Student: The target is a bacterial rubrerythrin diiron-binding domain-containing protein: MANDDRLVEEKLLEILEEAIVDEKASAGRYTHALELAREDESRELLKKLARDELEHERLLKERYHEIKKRLGLKIIKNK

The starting binder is: MDEVKEILRDRLRRWIKIIRKLMELFVEVKKDADEDDEDKDDGGKDKDGDKDKKDRIRRIKEALFEIIVIMFEQFQKQKKEIKD

Tutor: Every structure and binding outcome here is predicted, not measured.

Student: Does V4->I + I70->F + Q74->I on the binder affect predicted binding?

Tutor: It doesn't appear to, so the starting design remains the template. I4 keeps the target's L45, trading L46 for S42. F70 moves from target H56 to L59 and R63, while I74 stays on H56. These hydrophobic replacements seem tolerated.

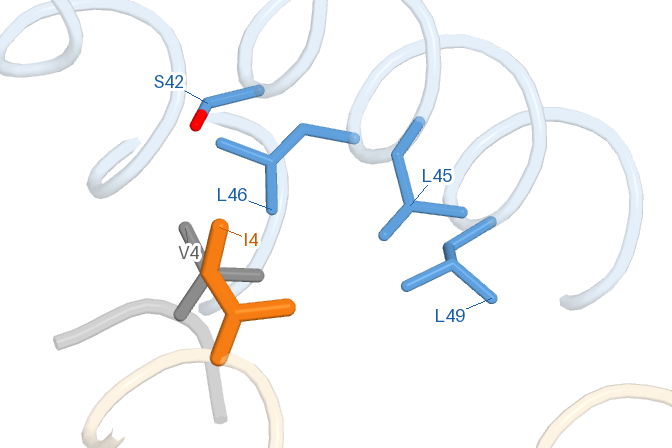
V4->I near target S42, L45 and L46, with the old side chain gray, the new one orange and target residues blue. Only one of the repeated predictions is pictured each time, with dashes for its possible hydrogen bonds; the text goes by what most predictions agree on, which may be fewer bonds.

Student: Could M1->L + I67->P + Q74->L boost binding?

Tutor: No, it is predicted to reduce binding greatly. Binder I67 lies against target L12, L16 and R63; proline keeps only L16 and probably distorts the second helix. L1 also loses methionine's packing on target E41.

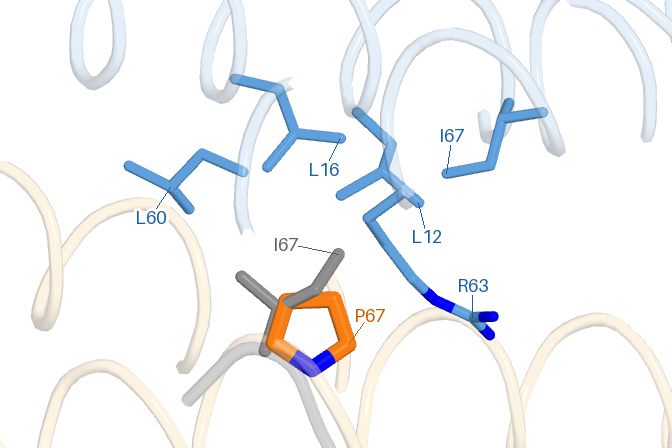
I67->P near target L12, L16 and R63.

Student: Would you call D10->I + R14->A + I67->L stronger or weaker?

Tutor: Neither; predicted binding is comparable. Leucine, which suits a helix, still covers target L12 and L16. R14 was only grazing target D22, and D10's salt bridge to target R29 disappears, suggesting it is dispensable.

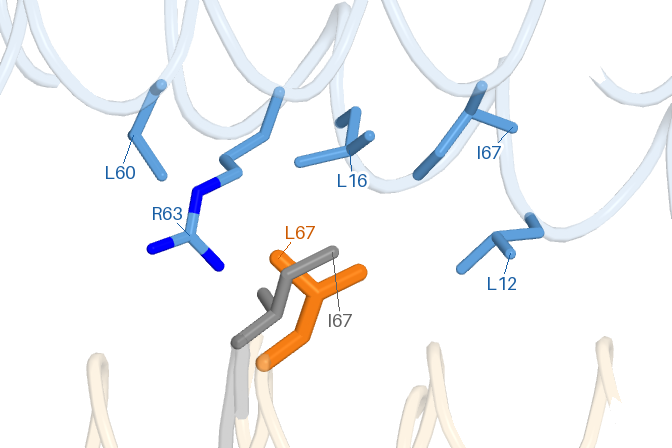
I67->L near target L12, L16 and R63.

Student: Does M1->V + E28->W + R56->K retain less affinity than the template?

Tutor: Yes, far less in the prediction. V1 keeps the backbone hydrogen bond to target S42 but leaves E41. W28 trades a salt bridge with target K11 for packing on L7 and V8, and the shorter K56 loses the bridge to target E9. Those charge pairs may matter more than the added packing.

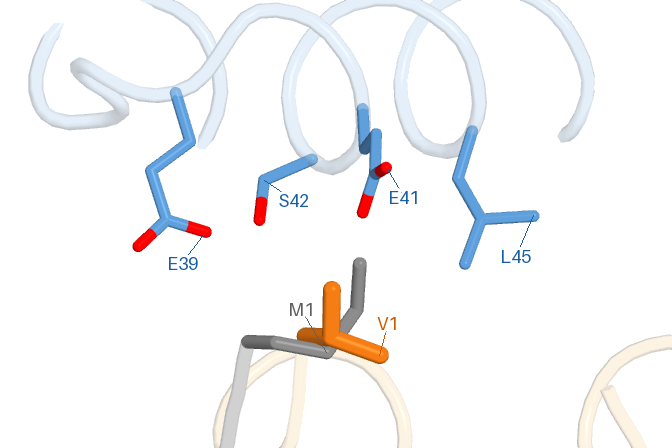
M1->V near target E41, S42 and L45.

Student: Is I7->Y + I18->S + L22->R a gain, a loss or neutral?

Tutor: A large predicted loss, with no reliable placement of the binder. In the template, I7 rests on target R29 and Y30, I18 on E18 and A19, and L22 on I15. Putting polar and charged groups on this nonpolar face plausibly spoils the fit.

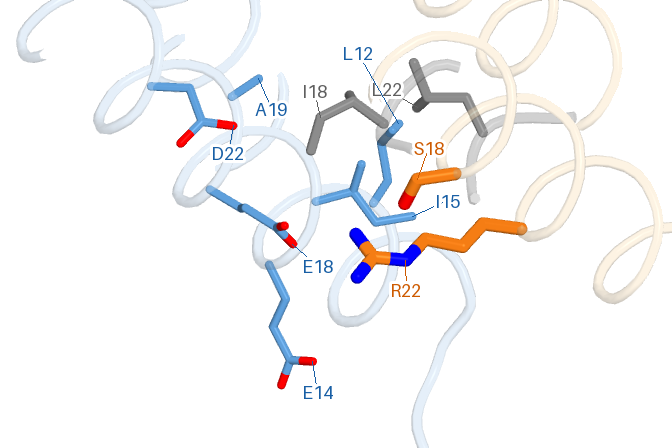
L22->R and I18->S, laid onto the earlier pose, near target I15, E18 and A19.

Student: What's the binding outcome of V4->Y + E28->W + I70->S?

Tutor: A large predicted reduction, and the binder's position is uncertain. Tyrosine may crowd target L45 and L46, where valine sits, and serine offers target H56 less surface than isoleucine. Tryptophan again removes the charge facing target K11.

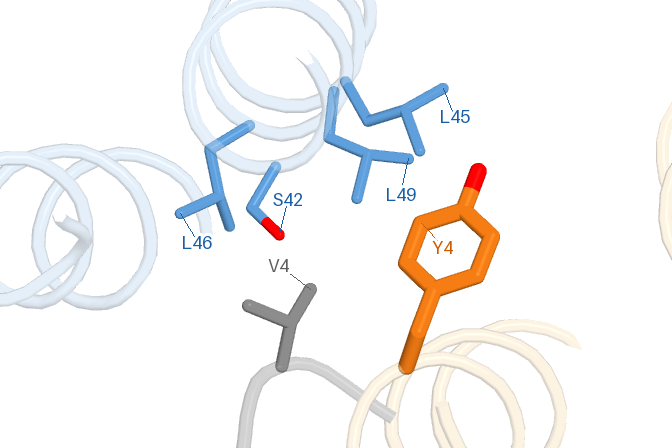
V4->Y near target S42, L45 and L46.

Student: Tell me whether K21->Y + L25->M + R59->W affects binding.

Tutor: It seems to: predicted binding weakens sharply. Y21 keeps target I15 but loses the salt bridge to E18, M25 loses target V8, and the binder's E28 parts from target K11. W59 replaces a likely repulsion from target R70 with packing, apparently without compensating.

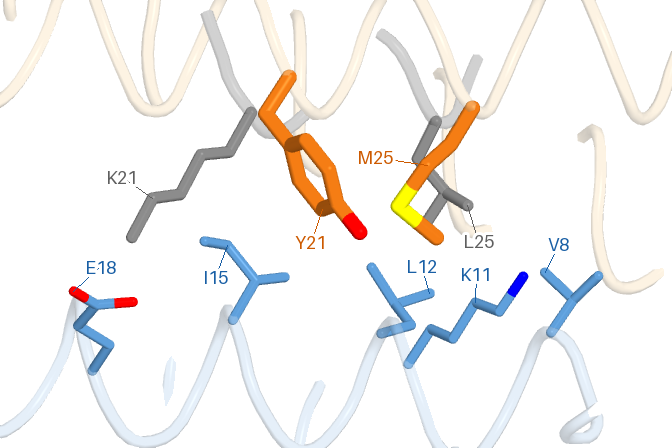
L25->M and K21->Y near target V8, K11, I15 and E18.

Student: Might R11->H + I60->H + E66->D strengthen binding?

Tutor: No, it is expected to weaken it. R11 forms salt bridges with target E23 and E53, whereas the mostly uncharged histidine hydrogen-bonds to S26 and E53. H60 gives up packing on target V8 and E9, and D66 seems too short to pair with target R63.

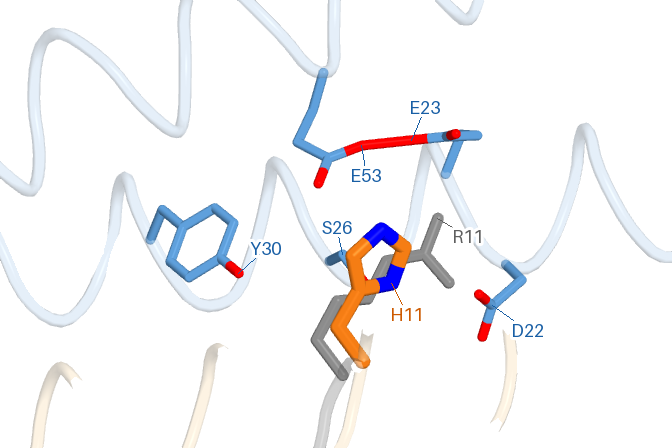
R11->H near target E23, S26 and E53.

Student: Would D10->E + V29->Y + Q78->P make a stronger or weaker binder?

Tutor: Weaker, by prediction. E10 preserves the bridge to target R29, and Y29 still meets target V8. P78 loses glutamine's contact with target L49 and may disrupt the second helix, making it the likeliest cause.

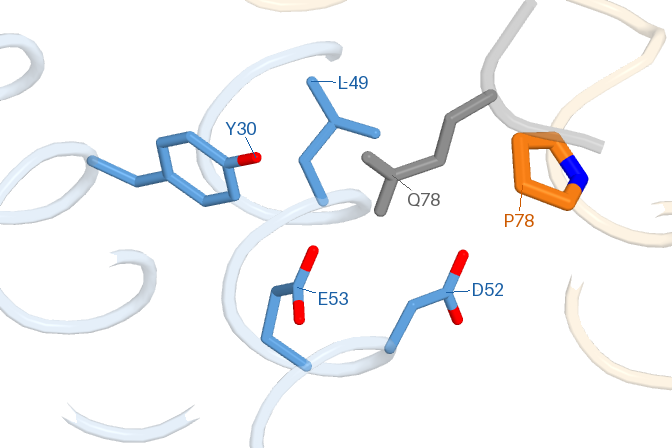
Q78->P near target L49, D52 and E53.

Student: Does R14->A + K21->L + K77->Y hold less affinity than the template?

Tutor: Yes, less is predicted, and the binder shifts. L21 keeps target I15, while Y77 packs along target K48, L49 and D52 and hydrogen-bonds to D52. But the lysines' salt bridges to target E18 and D52 are gone. R14->A appeared in a neutral round, so I suspect the lysine replacements.

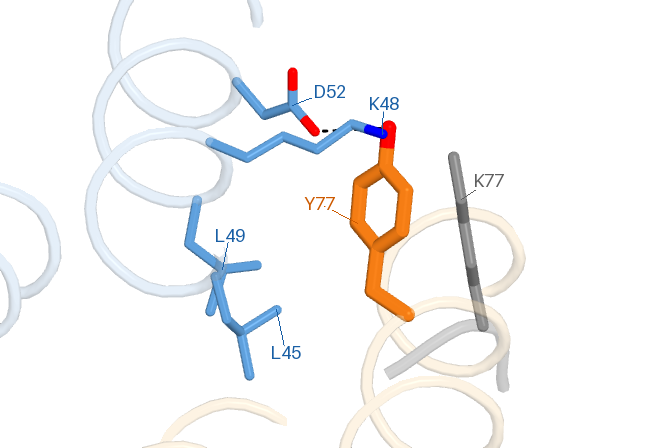
K77->Y near target K48, L49 and D52, with the old binder laid onto the new pose.

Student: Label V4->G + I60->L + M71->N as gain, loss or neutral.

Tutor: A large predicted loss. Glycine gives up target L45 and L46, L60 keeps target E9 but not V8, and N71 exchanges packing on target H56 and L60 for a hydrogen bond to H56. Lost hydrophobic coverage is a plausible explanation.

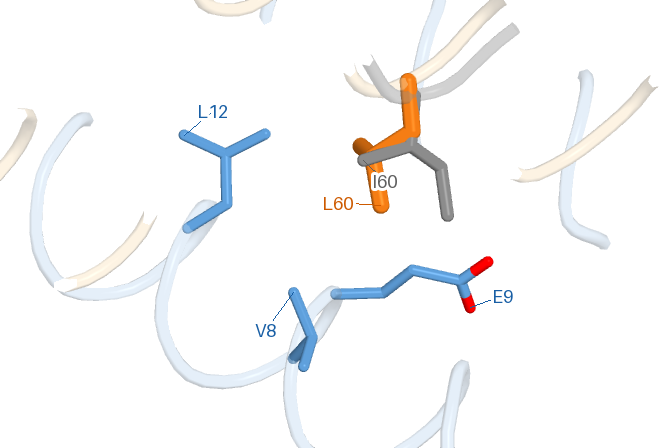
I60->L near target V8, E9 and L12.

Student: What comes of L8->A + L25->P + K77->R?

Tutor: A steep reduction in modelled binding. Position 8 has little contact either way. L25 nestles among target V8, K11 and L12; proline loses that packing and probably kinks the first helix. R77, though still positive, doesn't maintain the bridge to target D52.

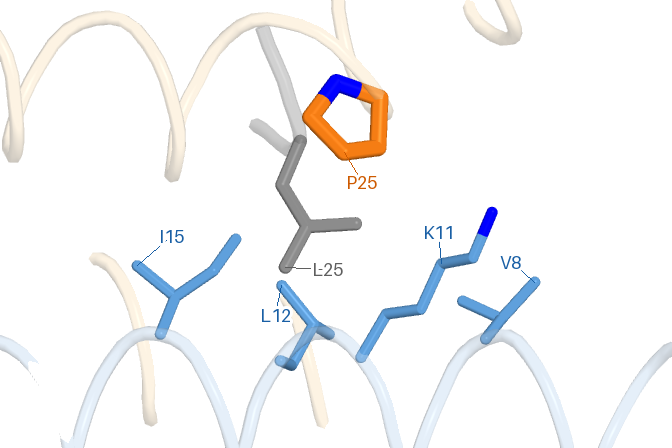
L25->P near target V8, K11 and L12.

Student: Does L25->Y + E28->K + K77->R change binding?

Tutor: It seems to: predicted binding falls sharply, leaving no dependable arrangement to inspect. Tyrosine may be too large for leucine's niche by target V8 and L12, and K28 would put a positive charge beside target K11, formerly its salt-bridge partner.

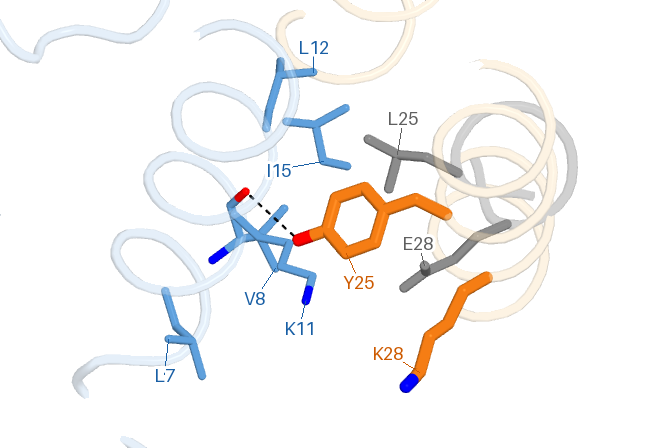
L25->Y and E28->K near target V8, K11 and L12.

Student: Could R11->K + D32->F + Q74->I boost binding?

Tutor: Yes, it is predicted to, and this becomes the template. K11 keeps the bridges to target E23 and E53 while releasing D22 and S26, which the binder's R14 now engages. F32 packs on target D4 and D5, where aspartate made no lasting contact and may have been repelled. I74 stays on target H56. Q74->I also appeared in a neutral round, which hints at the other mutations without separating them.

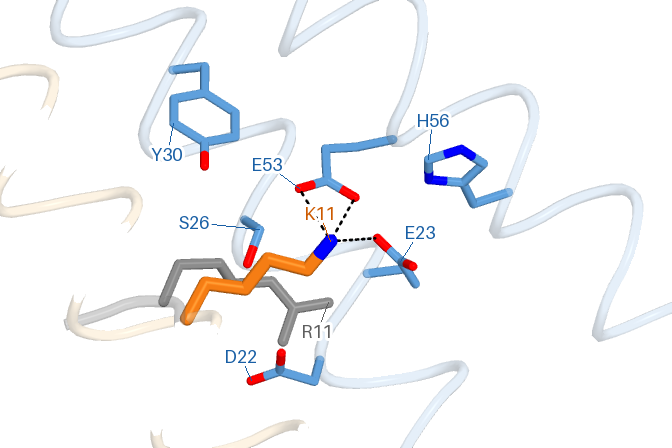
R11->K near target D22, E23, S26 and E53.

Student: Is R14->P + A63->L + E66->I stronger or weaker than that template?

Tutor: Much weaker in the prediction, with no trustworthy docking. Proline removes R14's salt bridge to target D22 and hydrogen bond to S26, and may break the helix. Leucine could crowd target I67, where alanine fits, and I66 cannot form a salt bridge with target R63.

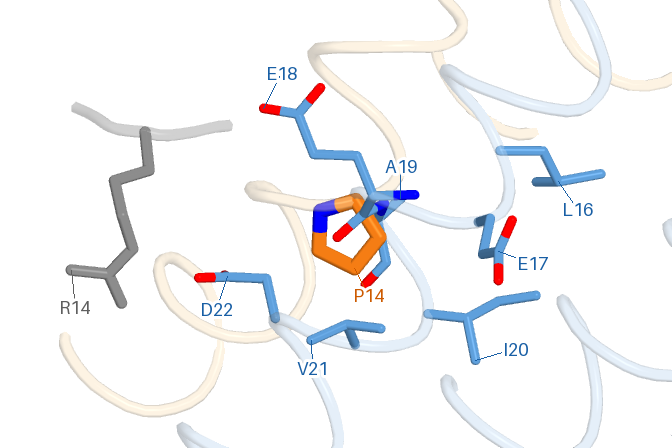
R14->P, laid onto the earlier pose, near target E18, A19 and D22.

Student: Does K11->Q + E66->Q + E81->Q retain less affinity?

Tutor: Yes, it is expected to. Q11 hydrogen-bonds to target E23, Y30 and E53, Q66 only brushes target R63, and Q81 still touches target K48. Each has lost its salt bridging, so neutral amides seem poor substitutes, at least together.

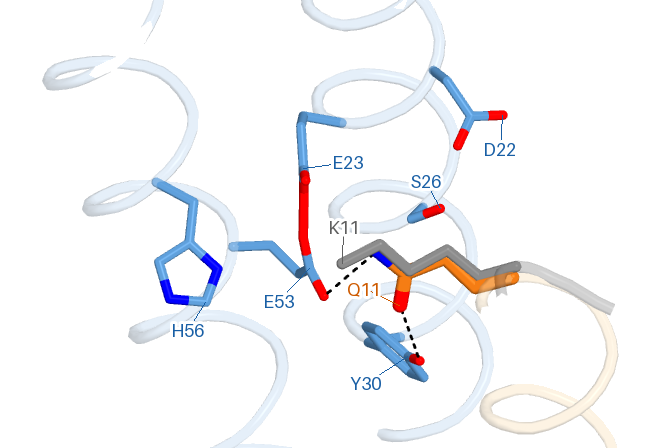
K11->Q near target E23, Y30 and E53.

Student: Gain, loss or neutral for I7->L + D10->K + I60->V?

Tutor: A predicted gain, and these mutations are kept. The smaller V60 adds target V8 to isoleucine's contacts with E9 and L71. L7 keeps target Y30 but leaves R29, and position 10 has no lasting contact before or after. Since the binder's L25 also loses target V8, the contacts don't fully explain the gain.

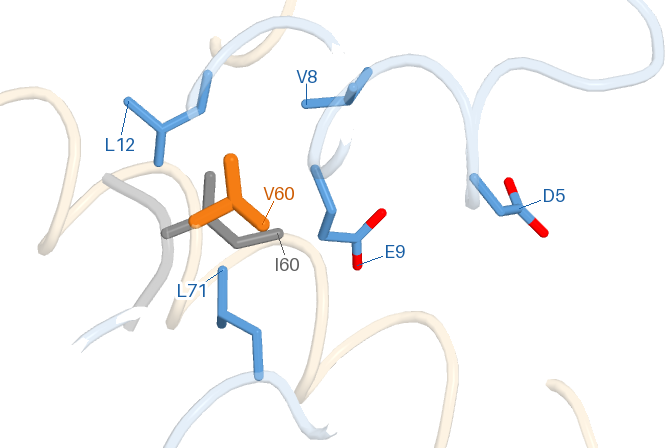
I60->V near target V8, E9 and L71.

Student: Which design is best overall?

Tutor: That one, combining I7->L + D10->K + R11->K + D32->F + I60->V + Q74->I. It is predicted to bind far better than the start, with a confidently modelled interface.

Its sequence is: MDEVKELLRKKLRRWIKIIRKLMELFVEVKKFADEDDEDKDDGGKDKDGDKDKKDRIRRVKEALFEIIVIMFEIFQKQKKEIKD

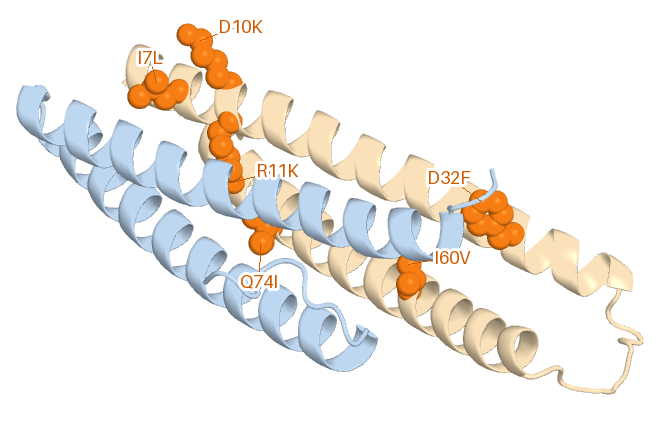
The final complex, with the target pale blue, the binder pale orange and side chains that differ from the start as orange spheres.

Student: What does this target want from a binder?

Tutor: The predictions favor two unbroken helices with well-sized hydrophobic side chains, though grouped mutations leave individual contributions uncertain. Binder V4, L7 and L8 cover target L45, L46, Y30 and L49. Binder W15, I18, L22 and M71 cover target A19 and I15, while L25, V29, F32, V60, L64 and I67 cover target V8, L12 and L16. Binder I74 rests on target H56.

They also favor complementary charges: positive at binder 11 for target E23 and E53, at 14 for D22, at 21 for E18 and at 56 for E9; glutamate at binder 28, 66 and 81 for target K11, R63 and K48. Position 10 needs no salt bridge.

The predictions argue against helical prolines, tyrosine at 4 or 25, polar replacements on the hydrophobic face, and giving up those charge pairs for extra bulk or neutral hydrogen bonds.